Interviewer: The site has a glutamate on a helix, just past a strand rich in aromatic residues. It belongs to an Smr domain-containing protein from an unclassified Ferrovum, and the binder is a nanobody.

The target, possibly one domain of the protein, is: MPTAHTSYIKIDLERGQPTVEEAIDFFEGYLIRAEELKVRALLVLHGYGSSGQGGYIRRRFRELLLTNEWANRVNEYIFGEECKHLTGLKLSALLRKELNKERFINNPGCTLLLLKHIELRF

The starting nanobody is: EVQLVESGGGLVQPGGSLRLSCAASGGDSDVNRVGWFRQAPGKEREFVAAIATGADVTAYADSVKGRFTISADNSKNTAYLQMNSLKPEDTAVYYCAKLYFRRASDWGQGTLVTVSS

Computed backbone of the complex, before any changes:
């Protein structure tokens, strides 16, 4: 039986008003943590950006996803504003509840990552 | 099933320009998420550029930033790669692929770009 702590991690990349570089470093730490905890999903809150900052964290984070920076750990990424429904996604009941709470569908302030298991070989 | 056809390749002198097209047809034929990749002889396929039109974001490999521009026209189900200031190192077969919620899933036959004096 899955628990909330083992099915997903929610990450707020704007917490503490970091620089873009600090936010990305923080996210990369959570990728390592997710592998250690065998977590299958990350719900990333990066904000949409408006006055002053222009969403620099959001843009850099999504740019890195588009360039496959983390392709060895991320199987799929779903931008909130491009998601029209959750049908067909294999999500835990707890994650579905959290996505509804965050109003993930059509939400440009968040991104959902589905992680992959990677067998390391030498 | 979606089908992608690359076109626009050819022989060009260093410093020249080419515009590649990636026409999508079939079932899931939008160009909301498209990537361009390239493969030189004897080398691995590498990322060139990507666009996600619904999220208003583009990305480029460092080697092409400032020289290449990706765009998409969903009314024509076609993505483009404008390549300016071409160098011999850009010589490769160029591929487009749709980027679903996952990584690139399908490859077309590609279009050859040769940059030579």
């Amino acid at each position: 039986m899955p628990t909330a702590h083992t099915s997903y991690i929610k990450i707020d990349l704007e917490r503490g008003q970091p620089t873009v570089e600090e936010a990305i470093d923080f996210f990369e730490g959570y990728l390592i943590r997710a592998e250690e905890l065998k977590v299958r999903a990350l719900l990333v809150l990066h904000g949409y950006g408006s006055s002053g900052q222009g969403g620099y964290i959001r843009r850099r984070f999504r740019e890195l996803l588009l360039t496959n920076e983390w392709a060895n750990r991320v199987n799929e990424y779903i931008f909130g504003e491009e998601c029209k429904h959750l049908t067909g996604l294999k999500l835990s009941a707890l994650l579905r509840k959290e996505l509804n709470k965050e109003r993930f569908i059509n939400n440009p302030g968040c991104t959902l990552l589905l992680l992959k298991h990677i067998e390391l070989r030498f | 099933e979606v089908q992608l056809v690359e076109s626009g390749g050819g022989l060009v002198q260093p410093g020249g320009s080419l515009r590649l097209s990636c026409a999508a047809s079939g079932g899931d034929s939008d160009v909301n998420r498209v990537g361009w990749f390239r493969q030189a002889p004897g080398k691995e396929r590498e990322f060139v550029a990507a666009i996600a039109t619904g999220a208003d974001v583009t990305a480029y490999a460092d080697s092409v930033k400032g020289r290449f521009t990706i765009s998409a026209d969903n009314s024509k189900n076609t993505a483009y790669l404008q390549m300016n200031s071409l160098k011999p190192e850009d010589t490769a077969v160029y591929y487009c692929a749709k980027l679903y919620f996952r990584r690139a899933s399908d490859w077309g036959q590609g279009t050859l770009v040769t940059v030579s004096s």

With each chain numbered sequentially, how do they meet?

Designer: All structures and outcomes here are computed, not measured. That glutamate is the target's E82, which forms a salt bridge with the binder's R33 in CDR1. CDR2 lies against the target's E63, L66 and F79, and CDR3 reaches its E76 and I78.

Interviewer: What does R33E do?

Designer: It ranks far lower than the start. Besides pairing with E82, the arginine hydrogen-bonds to the backbone of the target's Y77 and rests against Y77 and F79. With glutamate, the model cannot place the binder reliably, plausibly because two negative charges would face each other.

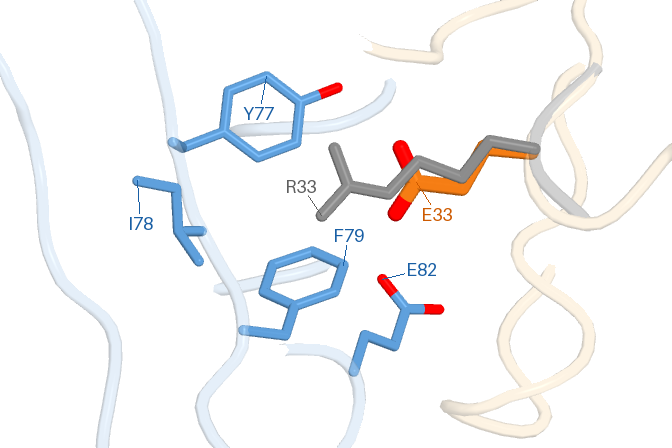
R33E is laid onto the earlier pose near the target's Y77, I78, F79 and E82, with the old side chain gray, the new one orange and target residues blue. Only one of the repeated predictions is pictured each time, with dashes for its possible hydrogen bonds; the discussion ignores those that don't recur across predictions.

Interviewer: And F101T/R103N, in CDR3?

Designer: The pair ranks about level, so the start stays. The binder's F101 leans on the target's E76 and I78, whereas threonine only grazes N75. Position 103 loses its faint touch on N75, and the binder's G54 gains a backbone hydrogen bond to E82. Neither original side chain looks essential here.

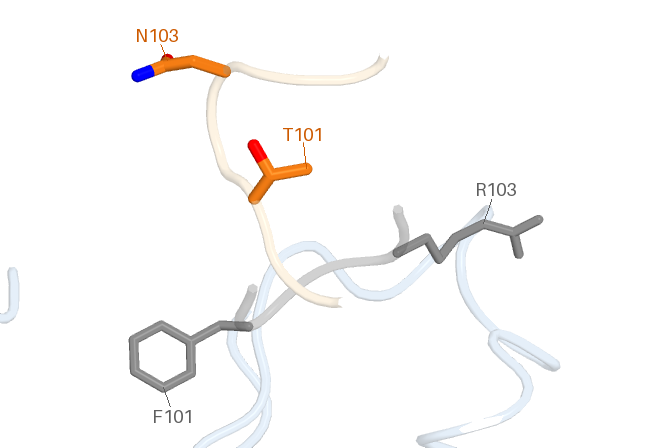
F101T/R103N is shown with the old binder laid onto the new pose and no target residue close enough to draw.

Interviewer: How about S105Y, further along that loop?

Designer: It is computed to be neutral and is not kept. Serine has no lasting contact, while the longer tyrosine hydrogen-bonds to the target's loop residue N68. The binder's F101 also comes off I78, so gain and loss may cancel.

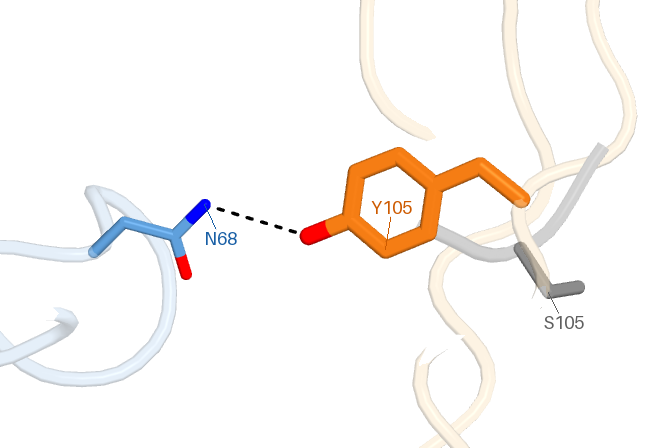
S105Y is shown with the target's N68.

Interviewer: What happens with G54L, in CDR2?

Designer: It comes out ahead in the prediction and becomes the best design so far. Glycine only brushes the target's E81 and E82, but leucine settles against E82, and the binder's R33 gains a hydrogen bond to Y77. Glutamate has a nonpolar stem beneath its charge, which may be what suits leucine.

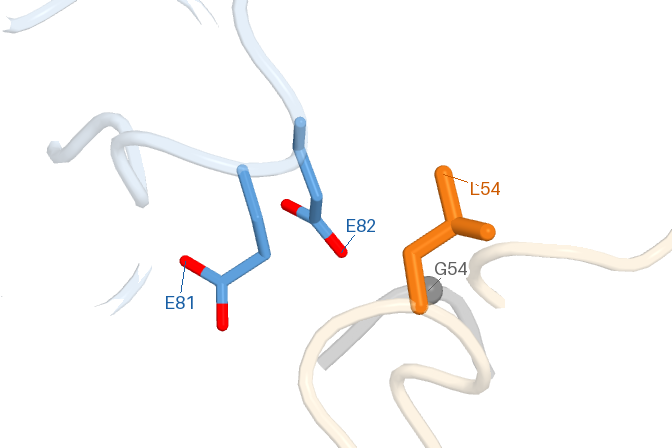
G54L is shown with the target's E81 and E82.

Interviewer: Now A52V/R103N, spanning CDR2 and CDR3?

Designer: That combination is expected to hurt, and we drop it. Valine sits more snugly than alanine against the target's L66 and F79, and the binder's R102 meets N68. Position 103 has no stable contact either way. However, R33 loses its new bond to Y77 and its contact with F79, and F101 leaves I78. Those losses may outweigh the gains, but neither change can be blamed alone.

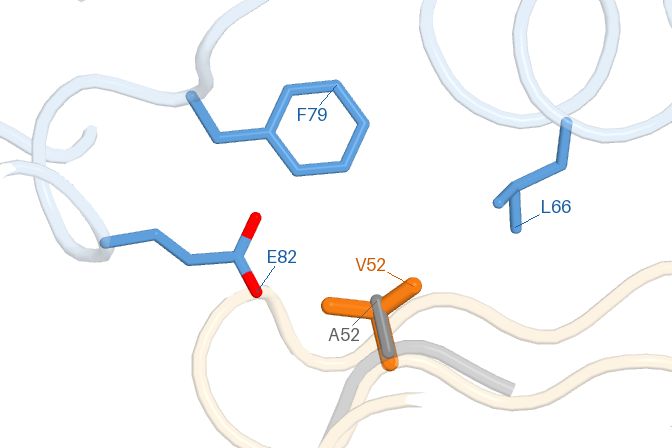
A52V is shown with the target's L66, F79 and E82.

Interviewer: What about L54R/R102P/S105Y?

Designer: This step ranks higher, and all three changes carry forward. Arginine lies against the target's E82 as leucine does, proline skims E76 like the arginine it replaces, and Y105 finds no regular partner. The binder's R33 trades its hydrogen bond to Y77 for one to that residue's backbone. These contacts hardly explain the gain. Positive charge near the glutamates or a stiffer CDR3 might contribute.

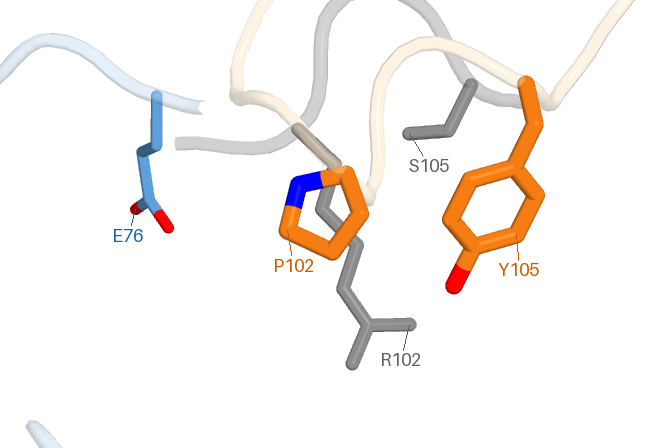
R102P and S105Y are shown with the target's E76.

Interviewer: Does L99T, at the base of CDR3, matter?

Designer: The ranking hardly moves, so leucine stays. Neither side chain holds a contact with the target. The binder's R33 loses its bond to the Y77 backbone and its contact with F79, which suggests those two are not indispensable.

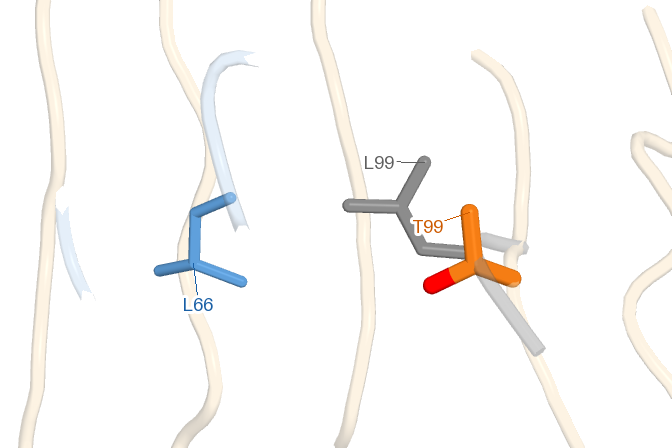
L99T is shown with the target's L66.

Interviewer: And A59N/Y100N/F101A?

Designer: The trio is computed to be strongly unfavorable. Beforehand, the binder's A59 nestles against the target's E63 and L66, F101 lies on E76, and Y100 has no consistent contact. Afterward, no dependable binding position emerges. Asparagine may be too large and polar for the alanine's spot, or Y100 may support the loop, but this step cannot separate the causes.

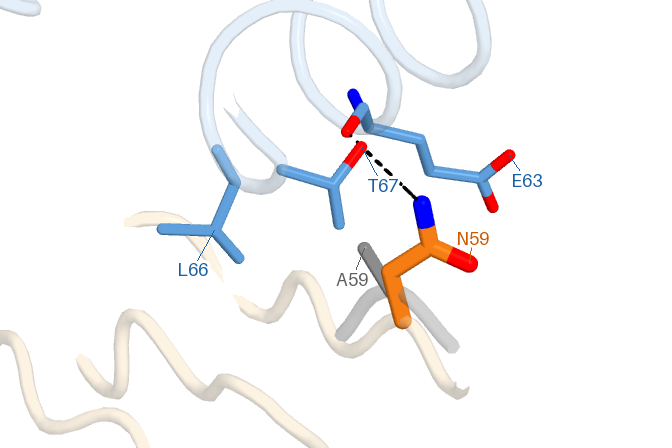
A59N is shown with the target's E63, L66 and T67.

Interviewer: How does A52V/L99I fare?

Designer: It is expected to enhance affinity and becomes the best design so far. Valine keeps the alanine's contacts with the target's L66 and F79 and adds E82, while isoleucine just reaches Y77. The binder's N32 gains a hydrogen bond to E82, A55 meets E81, and P102 meets A71. R33 keeps its salt bridge but stops packing against F79 and E82, and V57 leaves E63. Since A52V also appears in a lower-ranked pair, any benefit seems to depend on the surrounding residues.

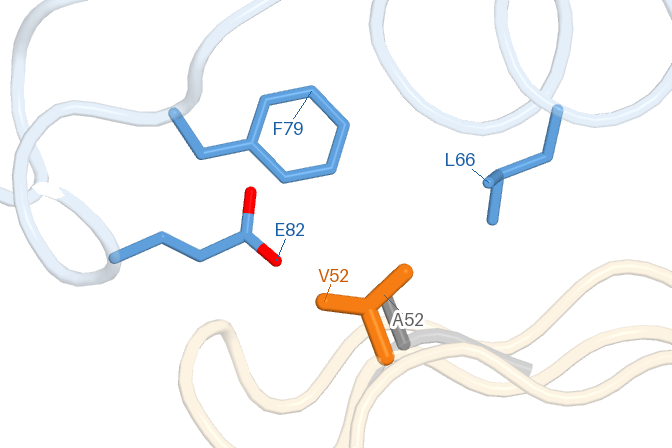
A52V is shown with the target's L66, F79 and E82.

Interviewer: What does R33E do in this design?

Designer: It falls far behind in the prediction. Here the arginine pairs with the target's E82, rests on Y77 and bonds to its backbone. The glutamate variant again has no trustworthy pose, so the accumulated changes apparently cannot make up for it.

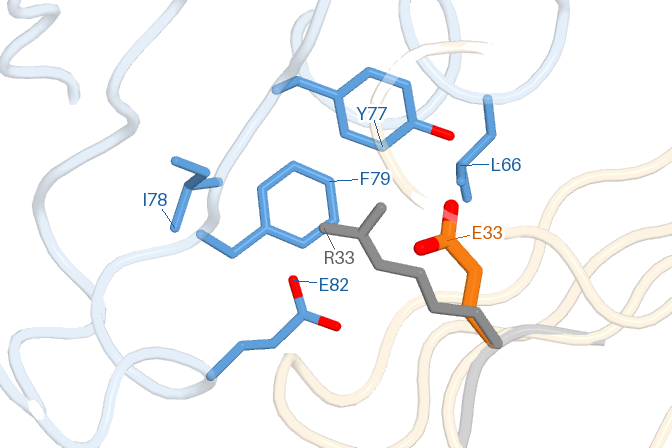
R33E is laid onto the earlier pose near the target's L66, Y77, I78, F79 and E82.

Interviewer: And R33K, which keeps the positive charge?

Designer: Lysine is expected to reduce affinity sharply, so arginine stays. The model finds no convincing complex, and charge alone therefore seems insufficient. Arginine's broad, flat tip can donate hydrogen bonds in several directions and lie against a ring, which may let it engage the target's E82 and Y77 together.

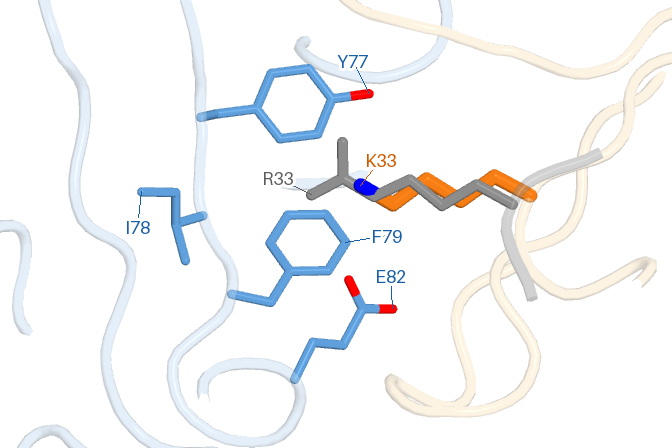
R33K is shown with the target's Y77, I78, F79 and E82.

Interviewer: What comes of D56F/R103G/Y105A?

Designer: It ranks much lower and is discarded. The binder's D56 only grazes the target's R58, but R103 now lies on A71 and hydrogen-bonds to N72, despite the like charge of K116 nearby, and Y105 bonds to N68. The variant cannot be docked with confidence. Losing both CDR3 side chains could release that edge, though the bulky phenylalanine in CDR2 could also be responsible.

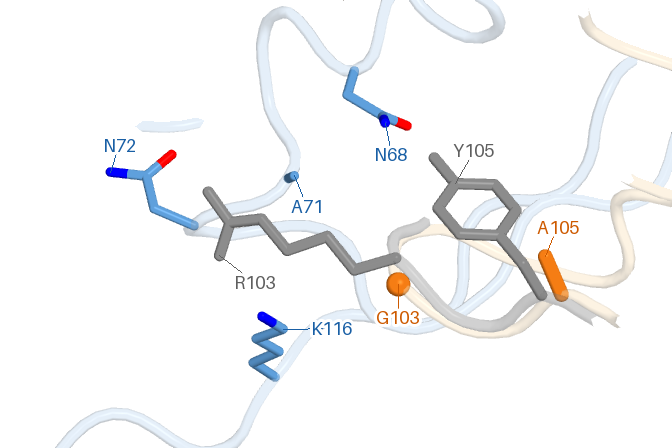
R103G and Y105A are shown with the target's N68, A71, N72 and K116.

Interviewer: What about V57S, in CDR2?

Designer: It is computed to make little difference, and valine is retained. Valine presses against the target's R62 and L66, while serine lightly touches those two, R58 and F79. Close nonpolar packing appears optional at this position.

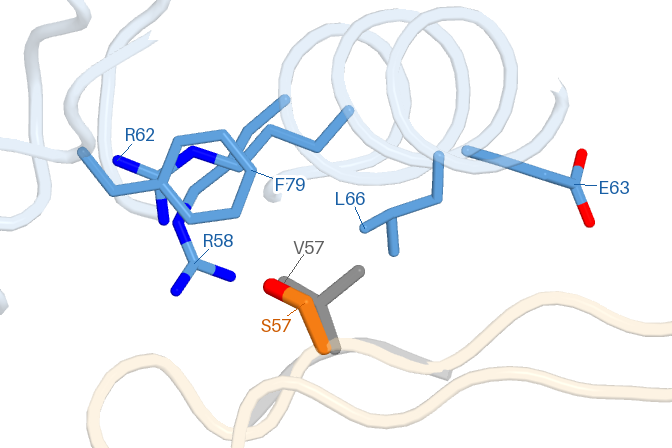
V57S is shown with the target's R58, R62, E63, L66 and F79.

Interviewer: And S29A/F101G, in CDR1 and CDR3?

Designer: The pair comes out even in the prediction and is not adopted. The binder's position 29 has no regular contact in either form. Glycine gives up the phenylalanine's contact with the target's E76 and only skims Y77. Meanwhile the binder's R54 settles on E82 and R103 gains a backbone hydrogen bond to N68, perhaps compensating for the missing ring.

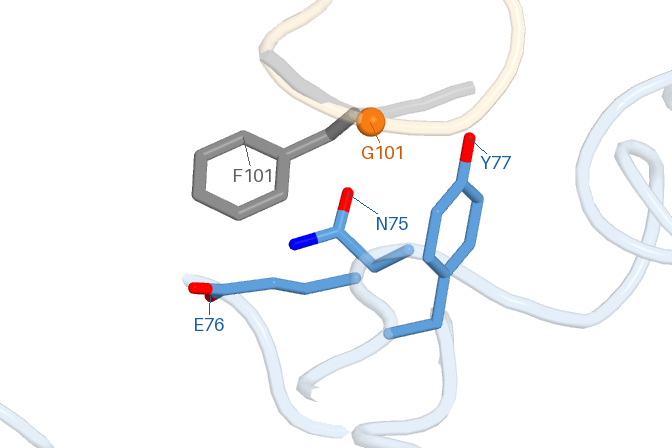
F101G is shown with the target's N75, E76 and Y77.

Interviewer: How does T58R, in the binder's CDR2, compare?

Designer: It ranks much the same, so threonine stays. Both residues make only glancing contact with the target's E63 and L66. Arginine gains no salt bridge to E63, so the added charge seems to go unused.

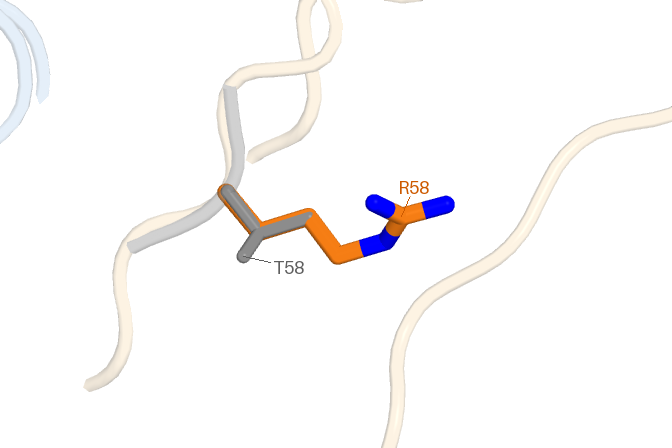
The binder's T58R is shown with no target residue close enough to draw.

Interviewer: And R33K/F101W?

Designer: Together they are expected to hurt badly. The variant has no reliable pose, where previously the binder's R33 engages the target's Y77 and E82 and F101 rests on E76. R33K alone causes a similar drop, so this says little about tryptophan.

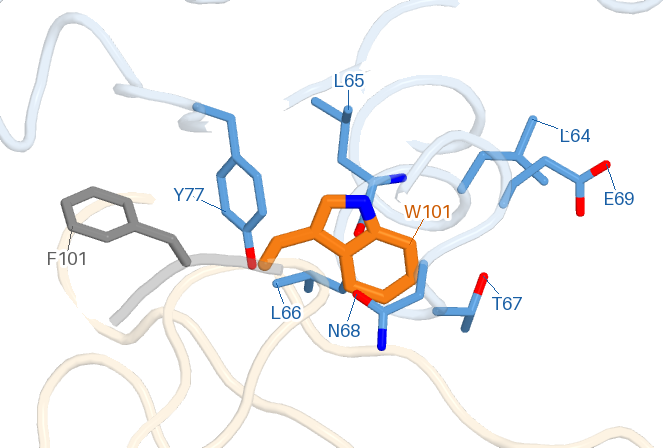
F101W is laid onto the earlier pose near the target's L64 through E69 and Y77.

Interviewer: Which design ranks highest overall?

Designer: The one carrying A52V/G54R/L99I/R102P/S105Y. It ranks far higher than the start, although its predicted interface is only moderately confident and real binding is unknown.

Its sequence is: EVQLVESGGGLVQPGGSLRLSCAASGGDSDVNRVGWFRQAPGKEREFVAAIVTRADVTAYADSVKGRFTISADNSKNTAYLQMNSLKPEDTAVYYCAKIYFPRAYDWGQGTLVTVSS

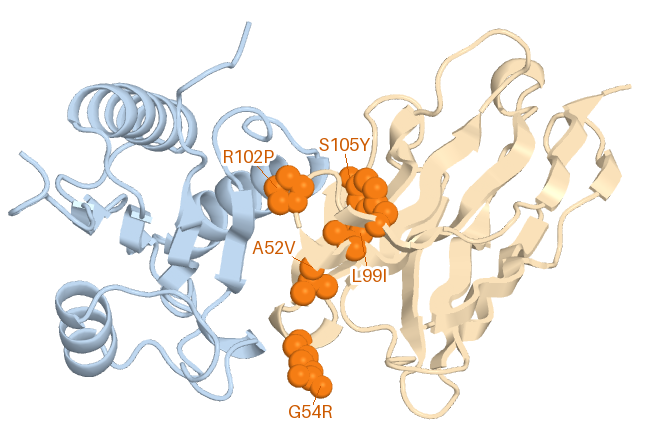
The whole final complex shows the target in pale blue, the binder in pale orange and the side chains that differ from the start as orange spheres.

Interviewer: So what does this target want from a binder?

Designer: Above all, the predictions favor arginine at binder position 33, spanning the target's E82 and Y77, with N32 also bonding to E82. At position 54, leucine is favored over glycine, and arginine appears in the top design. The target's L66 and F79 are covered by compact nonpolar side chains from the binder's A50, V52, A55 and A59, while framework F47 rests on T67. In CDR3, P102 lies across the target's A71, V74, N75 and Y77, and R103 and Y105 offer hydrogen bonds to N72 and N68, though their individual worth is untested in this design.

Binder positions 29, 57 and 58 look tolerant, and 101 can be small in some combinations. The predictions argue against glutamate or lysine at 33, and against the combinations A59N/Y100N/F101A and D56F/R103G/Y105A. They favor keeping the arginine anchor and judging each added contact by what happens to the rest of the interface.